A binder for this LpdD-like chaperone-like domain-containing protein from Campylobacterota faces a mixed chemical problem. The site is largely helical, bordered by strand and loop, and it sets greasy side chains among charged ones. Covering the first kind releases water favorably, while burying the second without a partner costs energy.

Target sequence: MILISYGDNRCTVYLTYSYIGQDLLVIITGGDKHIGGISLTDTNGILSIKKEGHKEDIISKMVSPLIYEKTKKDTLVVCGIHLDNITKDEIDTIMENVKVCVNKFLKAIDE

Starting binder, a 113-residue nanobody: QVQLQESGGGLVQAGGSLRLSCAASGNTFSSYYMGWYRQAPGKEREFVAAINSNGWAIYADSVKGRFTISRDNAKNTVYLQMNSLKPEDTAVYYCASGARRYWGQGTQVTVSS

Computed backbone of the complex, before any changes:
């Protein structure tokens, strides 16, 4: 199991991945980890599910199709990031940390 | 339902520039992921560029450094600035939303040498 992480304190983002055959499963977590949002991208586009009261589907919707277009592999992203009393600066930091983790992931699987 | 309207295509000399626009309407996926694809005659439709709502953009290697994707989230509009155009860029350019779920009708870009 390969773990990628980036960030500091409670804004640290973790990314792990595995293959389901030729398809990708990517799990992105932070803070109080859970399943909040799910997005699958294939040649027909994106399908997403969110748990009621969770906003992590924004991250899965953002990441899943980008990974699909760079890899041409069907990509399932599961995201669960929760911080109590999260600030706007922390939201921006987490989004940047997600981007860094995904870029590290894309580099790792390209080689 | 998502409706996509491309504009800005045309004929241009090699080395020139064009700016494509895609206006999206509707309330599905368009606010999270928008992209451009192209299809030359006799070829499969290929990915060109995409951008999400936070401004994170990715590009096909063949256009990196020459094309820039951008978006205006208030207008739900995506732009493709195409610089240093080559004859190999000649294609019908399609705007897409929801990864590959919703498509516009396409706009022709022809680059003459």
């Amino acid at each position: 199991m390969i773990l990628i992480s980036y960030g500091d304190n409670r804004c640290t983002v973790y990314l792990t991945y595995s293959y389901i055959g030729q398809d990708l499963l990517v799990i992105i977590t932070g803070g109080d980890k859970h399943i909040g949002g799910i997005s699958l991208t294939d040649t027909n586009g994106i399908l997403s599910i969110k748990k009621e009261g969770h906003k992590e589907d924004i991250i899965s919707k953002m990441v899943s199709p980008l990974i699909y277009e760079k890899t041409k592999k069907d990509t399932l992203v599961v995201c669960g990031i929760h911080l109590d009393n999260i600030t706007k600066d922390e939201i921006d930091t987490i989004m940047e940390n997600v981007k860094v983790c995904v870029n590290k992931f894309l580099k790792a699987i390209d080689e | 339902q998502v409706q996509l309207q491309e504009s800005g295509g045309g004929l241009v000399q090699a080395g020139g520039s064009l700016r494509l626009s895609c206006a999206a309407s509707g309330n599905t996926f368009s606010s999270y992921y928008m992209g451009w694809y192209r299809q030359a005659p006799g070829k499969e439709r290929e990915f060109v560029a995409a951008i999400n709502s936070n401004g994170w953009a990715i590009y096909a290697d063949s256009v990196k450094g020459r094309f820039t994707i951008s978006r205006d989230n208030a207008k739900n509009t995506v732009y493709l600035q195409m610089n240093s155009l080559k004859p190999e860029d000649t294609a019908v350019y399609y705007c897409a939303s929801g990864a590959r779920r919703y498509w516009g009708q396409g706009t022709q870009v022809t680059v003459s040498s």

All structures and binding effects here come from computer prediction, not from experiments. Residues are numbered sequentially along each chain, without an antibody numbering scheme. Each candidate makes changes to the parent, the best binder so far, and is compared with it.

## Candidate 1

What happens on changing asparagine 54 to tyrosine in CDR2?

Result: The candidate is expected to be a stronger binder and becomes the parent. Asn54 only grazes target Met62 and Met95, whereas tyrosine lies against both and reaches target Ile58. Covering this greasy patch probably outweighs the loss of binder Gly98's backbone hydrogen bond to target Ile46.

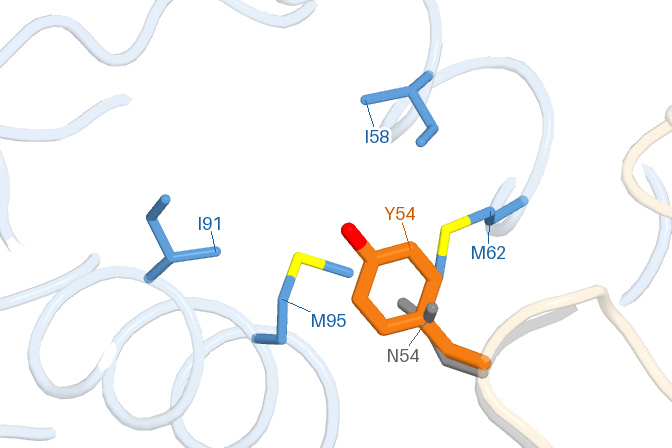
Asparagine 54 (gray) to tyrosine (orange), with target Ile58, Met62, Ile91 and Met95 (blue). Only one of the repeated predictions is pictured each time, with dashes for its possible hydrogen bonds; the discussion ignores those that don't recur across predictions.

## Candidate 2

How does changing tyrosine 32 to phenylalanine, tyrosine 54 to valine and arginine 100 to tyrosine compare?

Result: A much weaker binder is expected, with no reliable placement on the target. The parent's Tyr32 has no consistent contact, but Tyr54 covers the greasy patch and Arg100 forms a salt bridge with target Glu69. Losing either could matter.

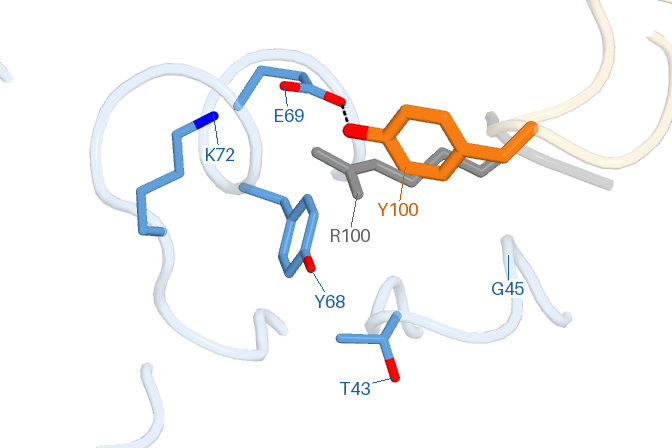
Arginine 100 to tyrosine, with target Thr43, Tyr68, Glu69 and Lys72.

## Candidate 3

What follows from changing serine 31 to lysine, isoleucine 58 to asparagine and glycine 98 to asparagine?

Result: This is expected to be a stronger binder, and all three changes carry forward. Binder position 31 makes no lasting contact either way, and position 58 keeps target Leu66 but leaves Lys70. Where Gly98 only skims the target, Asn98 restores the backbone hydrogen bond to Ile46. That bond may help, though no change is tested separately.

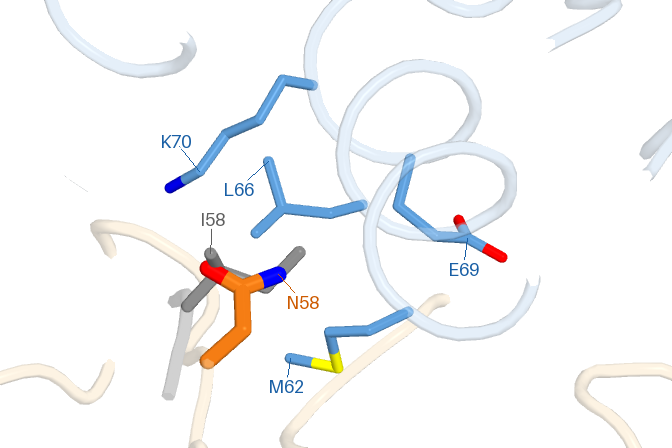
Isoleucine 58 to asparagine, with target Met62, Leu66, Glu69 and Lys70.

## Candidate 4

What does changing arginine 101 to leucine in CDR3 do?

Result: It is expected to make a far weaker binder. Arg101 hydrogen-bonds to the backbone of target Asn44 and Ile46, while leucine merely brushes Asn44. Its side chain has no hydrogen-bond donor, a likely reason. Binder Tyr33 also loses target Ile46 and Met62.

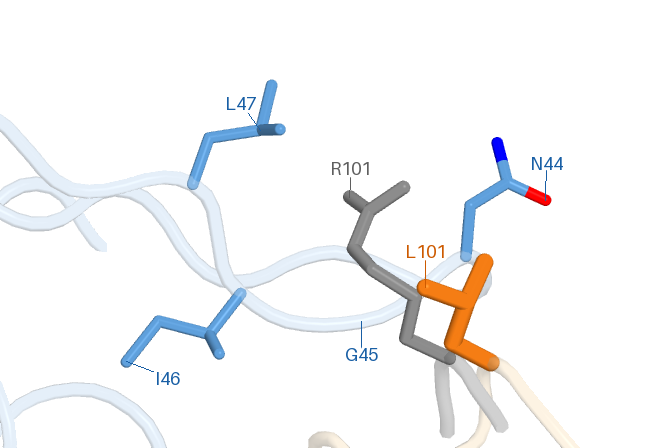
Arginine 101 to leucine, with target Asn44, Gly45, Ile46 and Leu47.

## Candidate 5

What about arginine 101 to proline?

Result: The prediction is a much weaker binder whose position is uncertain. Proline cannot donate the bonds to target Asn44 and Ile46, and its ring may also constrain the binder's loop.

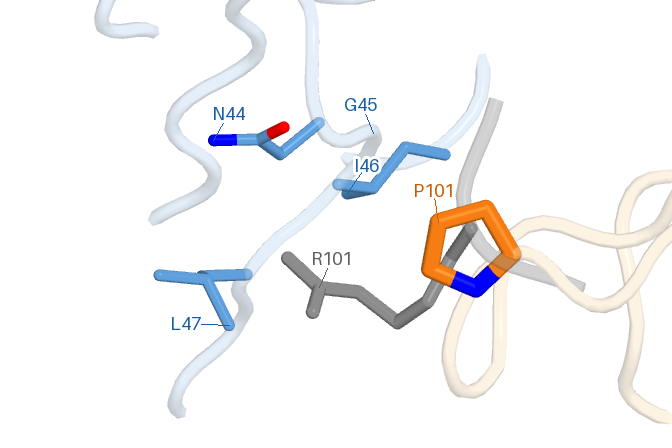
Arginine 101 to proline, laid onto the parent's pose, with target Asn44 and Ile46.

## Candidate 6

How do asparagine 52 to glutamine, tryptophan 56 to tyrosine and arginine 101 to histidine fare together?

Result: They are expected to give a far weaker binder, with no dependable binding geometry. In the parent, Asn52 touches target Met62, and Trp56 spans target Met62, Val63, Leu66, Val98 and Lys99. A smaller ring there and a shorter reach at binder position 101 are both plausible causes.

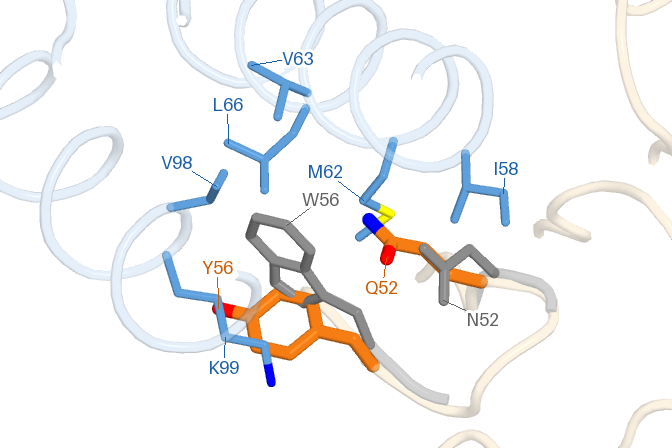
Tryptophan 56 to tyrosine and asparagine 52 to glutamine, laid onto the parent's pose, with target Met62, Leu66 and Val98.

## Candidate 7

What is the effect of tyrosine 33 to histidine in CDR1?

Result: The candidate is expected to bind about as well as the parent, which keeps its place. Histidine retains tyrosine's contacts with target Ile46 and Pro65 but gives up Met62. A smaller flat ring seems sufficient.

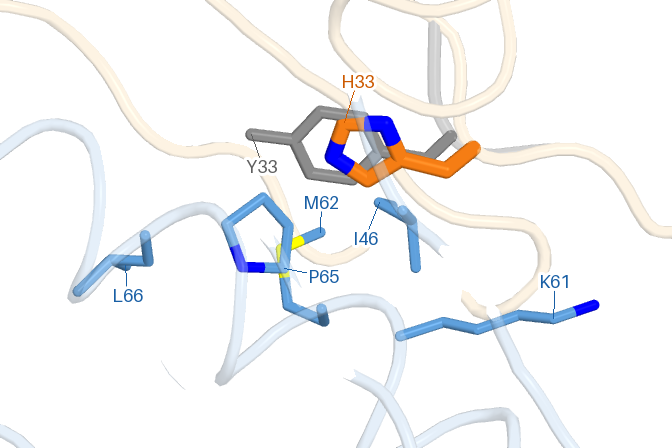
Tyrosine 33 to histidine, with target Ile46, Met62 and Pro65.

## Candidate 8

How does tryptophan 56 to leucine perform?

Result: A far weaker binder is predicted, and no trustworthy complex emerges. Leucine is hydrophobic but probably too small to bridge the target's Met62–Leu66 and Val98–Lys99 helical stretches as tryptophan does.

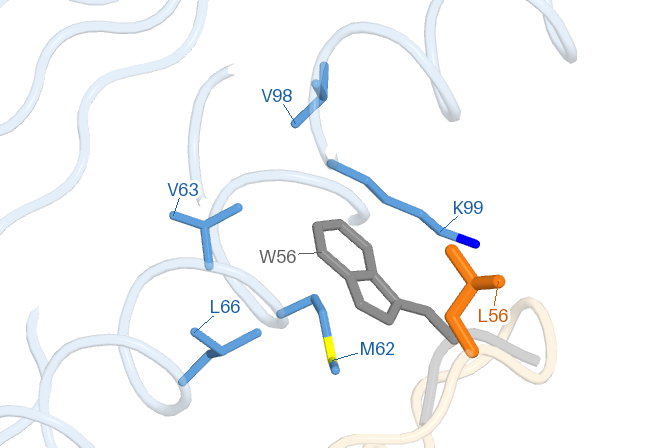
Tryptophan 56 to leucine, laid onto the parent's pose, with target Met62, Leu66, Val98 and Lys99.

## Candidate 9

What comes of tyrosine 54 to phenylalanine, tryptophan 56 to histidine and arginine 101 to lysine?

Result: This combination is expected to be a much weaker binder and has no clear pose. Phenylalanine lacks the hydroxyl that lets this parent's Tyr54 hydrogen-bond to target Asp92. Histidine offers less surface, and lysine keeps the charge but has fewer donors for the target backbone. Their effects cannot be separated.

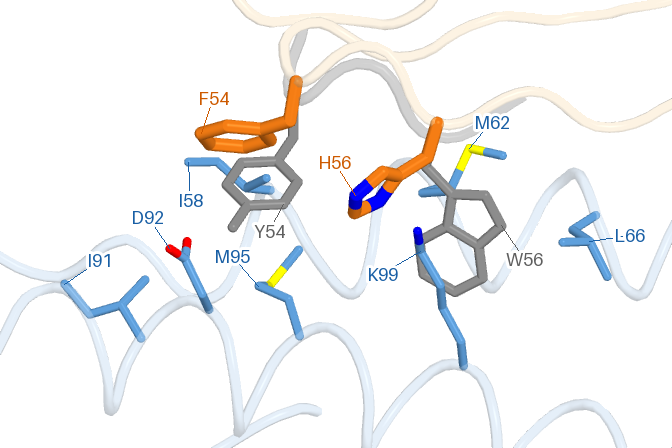
Tryptophan 56 to histidine and tyrosine 54 to phenylalanine, laid onto the parent's pose, with target Met62, Asp92 and Met95.

## Candidate 10

Where does tyrosine 54 to glutamate lead?

Result: The expectation is a far weaker binder, without a settled orientation. Tyr54 rests on target Met95 and bonds to Asp92. Glutamate would probably cover the methionine poorly and repel the aspartate.

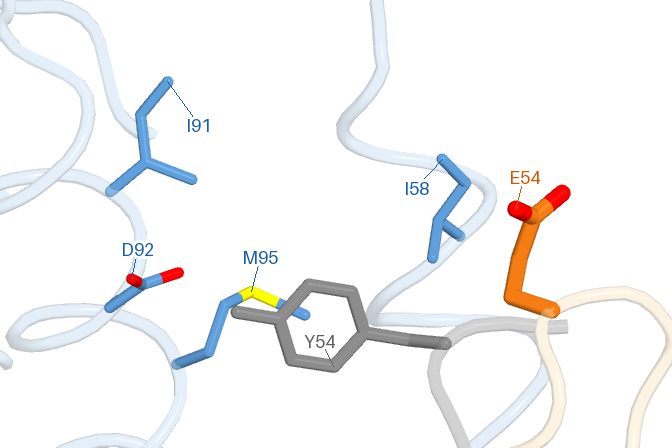
Tyrosine 54 to glutamate, with target Ile91, Asp92 and Met95.

## Candidate 11

What happens with asparagine 52 to methionine in CDR2?

Result: The candidate is expected to be a stronger binder and takes over as parent. Asparagine touches target Met62, while methionine also reaches Leu66, and its flexible nonpolar chain plausibly suits both. Binder Tyr32 gains target Ile58 and Lys61, and binder Ser53 gains Met62. Among the losses is binder Asp61's salt bridge with target Lys70.

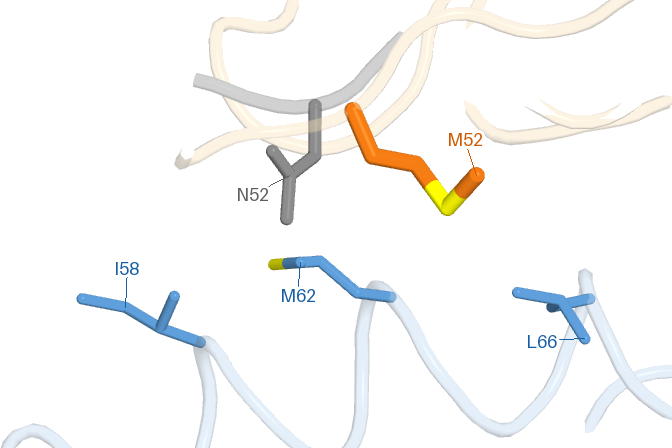
Asparagine 52 to methionine, with target Ile58, Met62 and Leu66.

## Candidate 12

How does arginine 101 to glycine compare?

Result: It is expected to be a much weaker binder. In this parent, arginine lies along target Gly45 and Leu47 besides bonding to the backbone of Asn44 and Ile46. Glycine keeps none of this, and new contacts elsewhere, such as binder Trp56 with target Val102, apparently do not compensate.

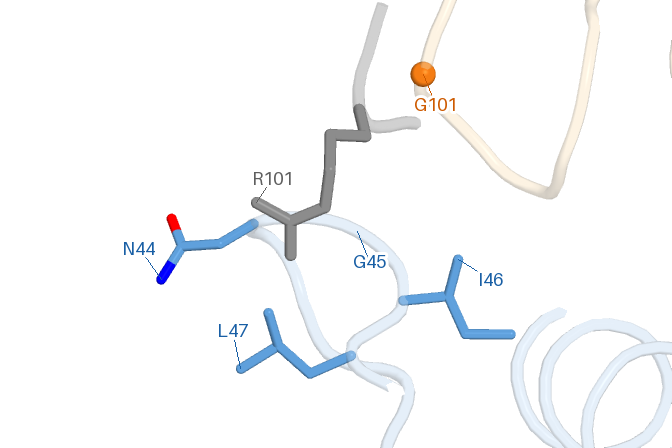
Arginine 101 to glycine, with target Asn44, Gly45, Ile46 and Leu47.

## Candidate 13

What does tyrosine 33 to glutamate do?

Result: A much weaker binder is expected, and its placement is unresolved. Tyr33 sits against target Ile46 and Pro65, nonpolar neighbors that would do little to offset stripping water from a carboxylate.

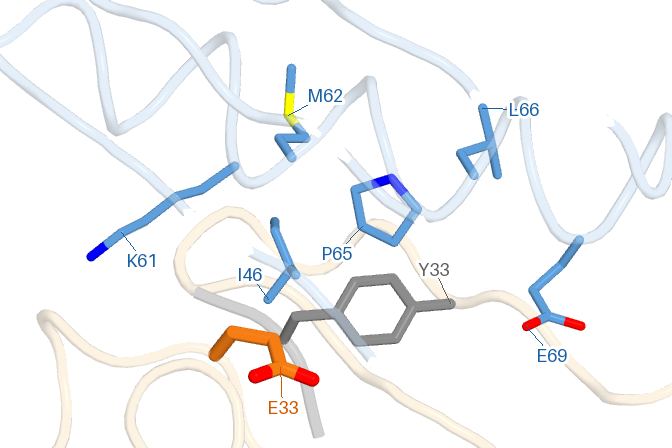
Tyrosine 33 to glutamate, with target Ile46, Pro65 and Glu69.

## Candidate 14

And tyrosine 33 to leucine?

Result: This too is predicted to be a far weaker binder, lacking a credible pose. Since histidine is tolerated and leucine is not, the contact with target Ile46 and Pro65 seems to depend on a flat ring more than on hydrophobicity.

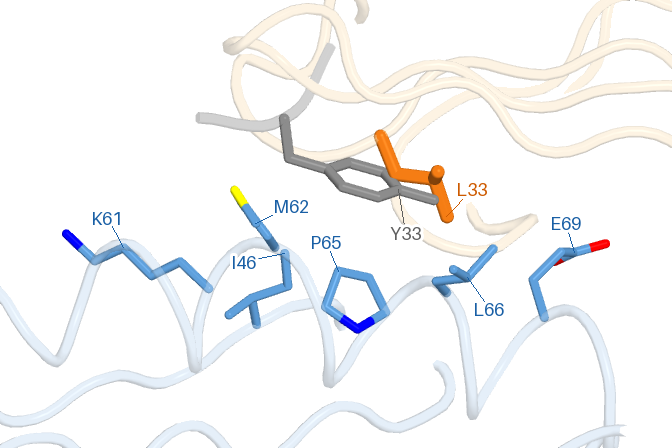
Tyrosine 33 to leucine, with target Ile46, Pro65 and Leu66.

## Candidate 15

How does tryptophan 56 to phenylalanine fare?

Result: The candidate is expected to be a far weaker binder and cannot be placed with confidence. Trp56's broad footprint now includes target Met95. Aromatic character alone appears insufficient, which points to the size and shape of tryptophan's double ring.

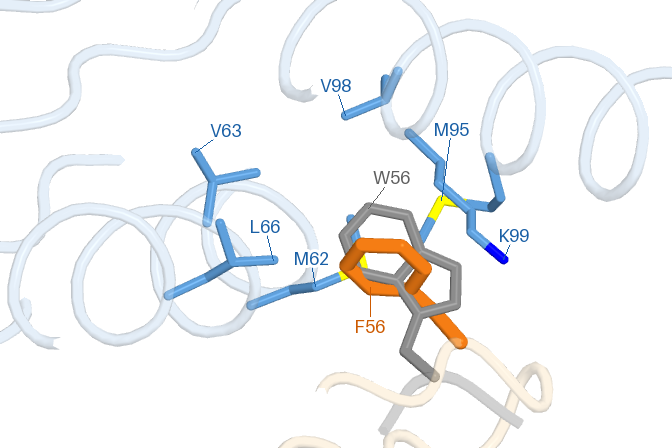
Tryptophan 56 to phenylalanine, with target Met62, Leu66, Met95 and Val98.

## Candidate 16

What follows from tyrosine 33 to arginine, serine 53 to arginine and tyrosine 59 to isoleucine?

Result: Together they are expected to make a much weaker binder, with no convincing arrangement on the target. Binder Tyr59 scarcely meets target Lys70, but Tyr33 and Ser53 touch nonpolar surface, the latter at target Ile58 and Met62. Bulky charged groups may fit poorly at either position.

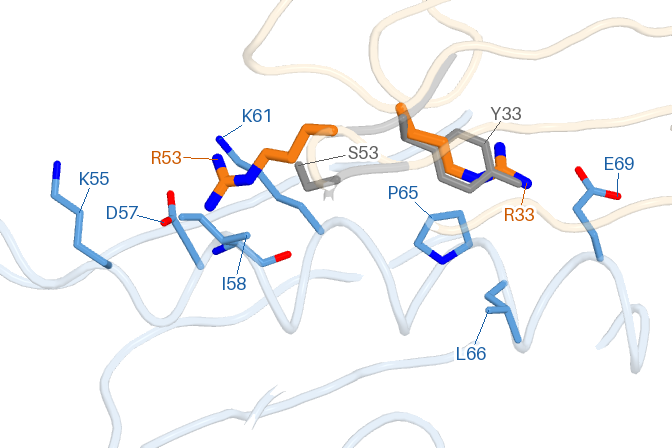
Tyrosine 33 and serine 53 to arginine, laid onto the parent's pose, with target Ile58, Lys61 and Pro65.

## Candidate 17

What is the effect of arginine 100 to asparagine in CDR3?

Result: The prediction is a far weaker binder with an ill-defined pose. Arg100 leans on target Thr43 and Tyr68 and pairs with Glu69. Short, neutral asparagine cannot form that salt bridge, which probably matters more than easing repulsion from target Lys72.

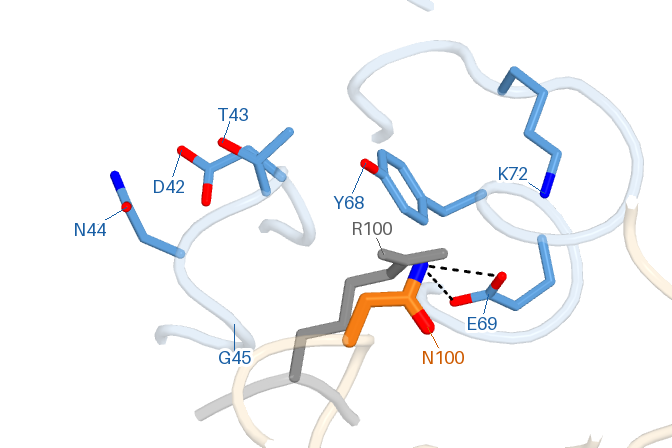
Arginine 100 to asparagine, with target Thr43, Tyr68, Glu69 and Lys72.

## Candidate 18

How do serine 53 to glycine, tyrosine 59 to glycine and arginine 100 to glutamine compare?

Result: A much weaker binder is expected. Gln100 holds no stable target contact, Gly53 loses target Ile58 and only grazes Met62, and position 59 stays marginal. Binder Trp56 also loses target Met95 and Val98. The missing salt bridge is a likely contributor, though it is not isolated here.

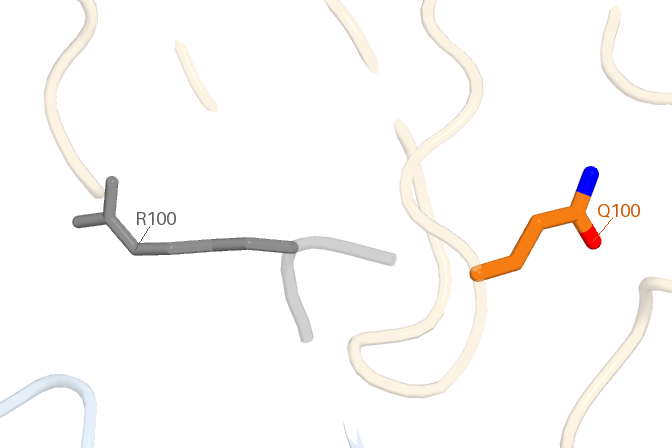
Arginine 100 to glutamine, with the parent laid onto the new pose and no target residue close enough to draw.

## What the target asks of a binder

Candidate 11 is the best overall, carrying Lys31, Met52, Tyr54, Asn58 and Asn98. It is expected to be a far stronger binder than the starting nanobody, and its interface is predicted with confidence.

Final sequence: QVQLQESGGGLVQAGGSLRLSCAASGNTFSKYYMGWYRQAPGKEREFVAAIMSYGWANYADSVKGRFTISRDNAKNTVYLQMNSLKPEDTAVYYCASNARRYWGQGTQVTVSS

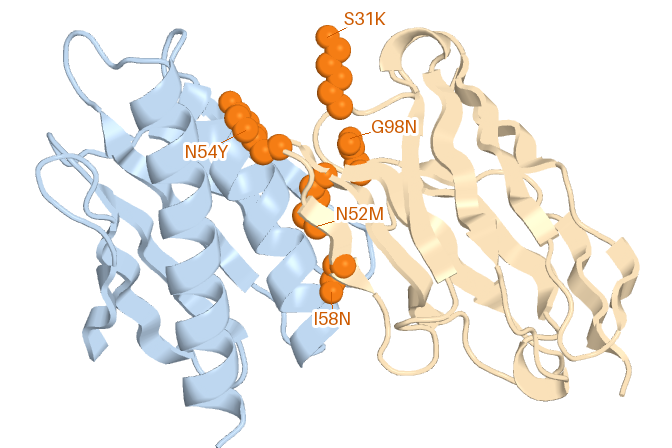
The final complex, with the target pale blue, the binder pale orange and side chains that differ from the start as orange spheres.

The predictions favor broad nonpolar coverage from the binder's CDR2: methionine at 52 against target Met62 and Leu66, tyrosine at 54 against Ile58, Ile91 and Met95, and tryptophan at 56 across the helices. At binder position 33 they favor a flat ring, tyrosine or histidine, on target Ile46 and Pro65.

In CDR3 they favor arginine at 100 for target Glu69 and at 101 for the backbone of target Asn44 and Ile46. Binder Asn98 adds a backbone bond to Ile46, while framework Tyr37 and Phe47 meet target Glu69, though their individual worth is untested. The predictions argue against shrinking Trp56, replacing either arginine, putting glutamate at 33 or 54, or trading the ring at 33 for leucine.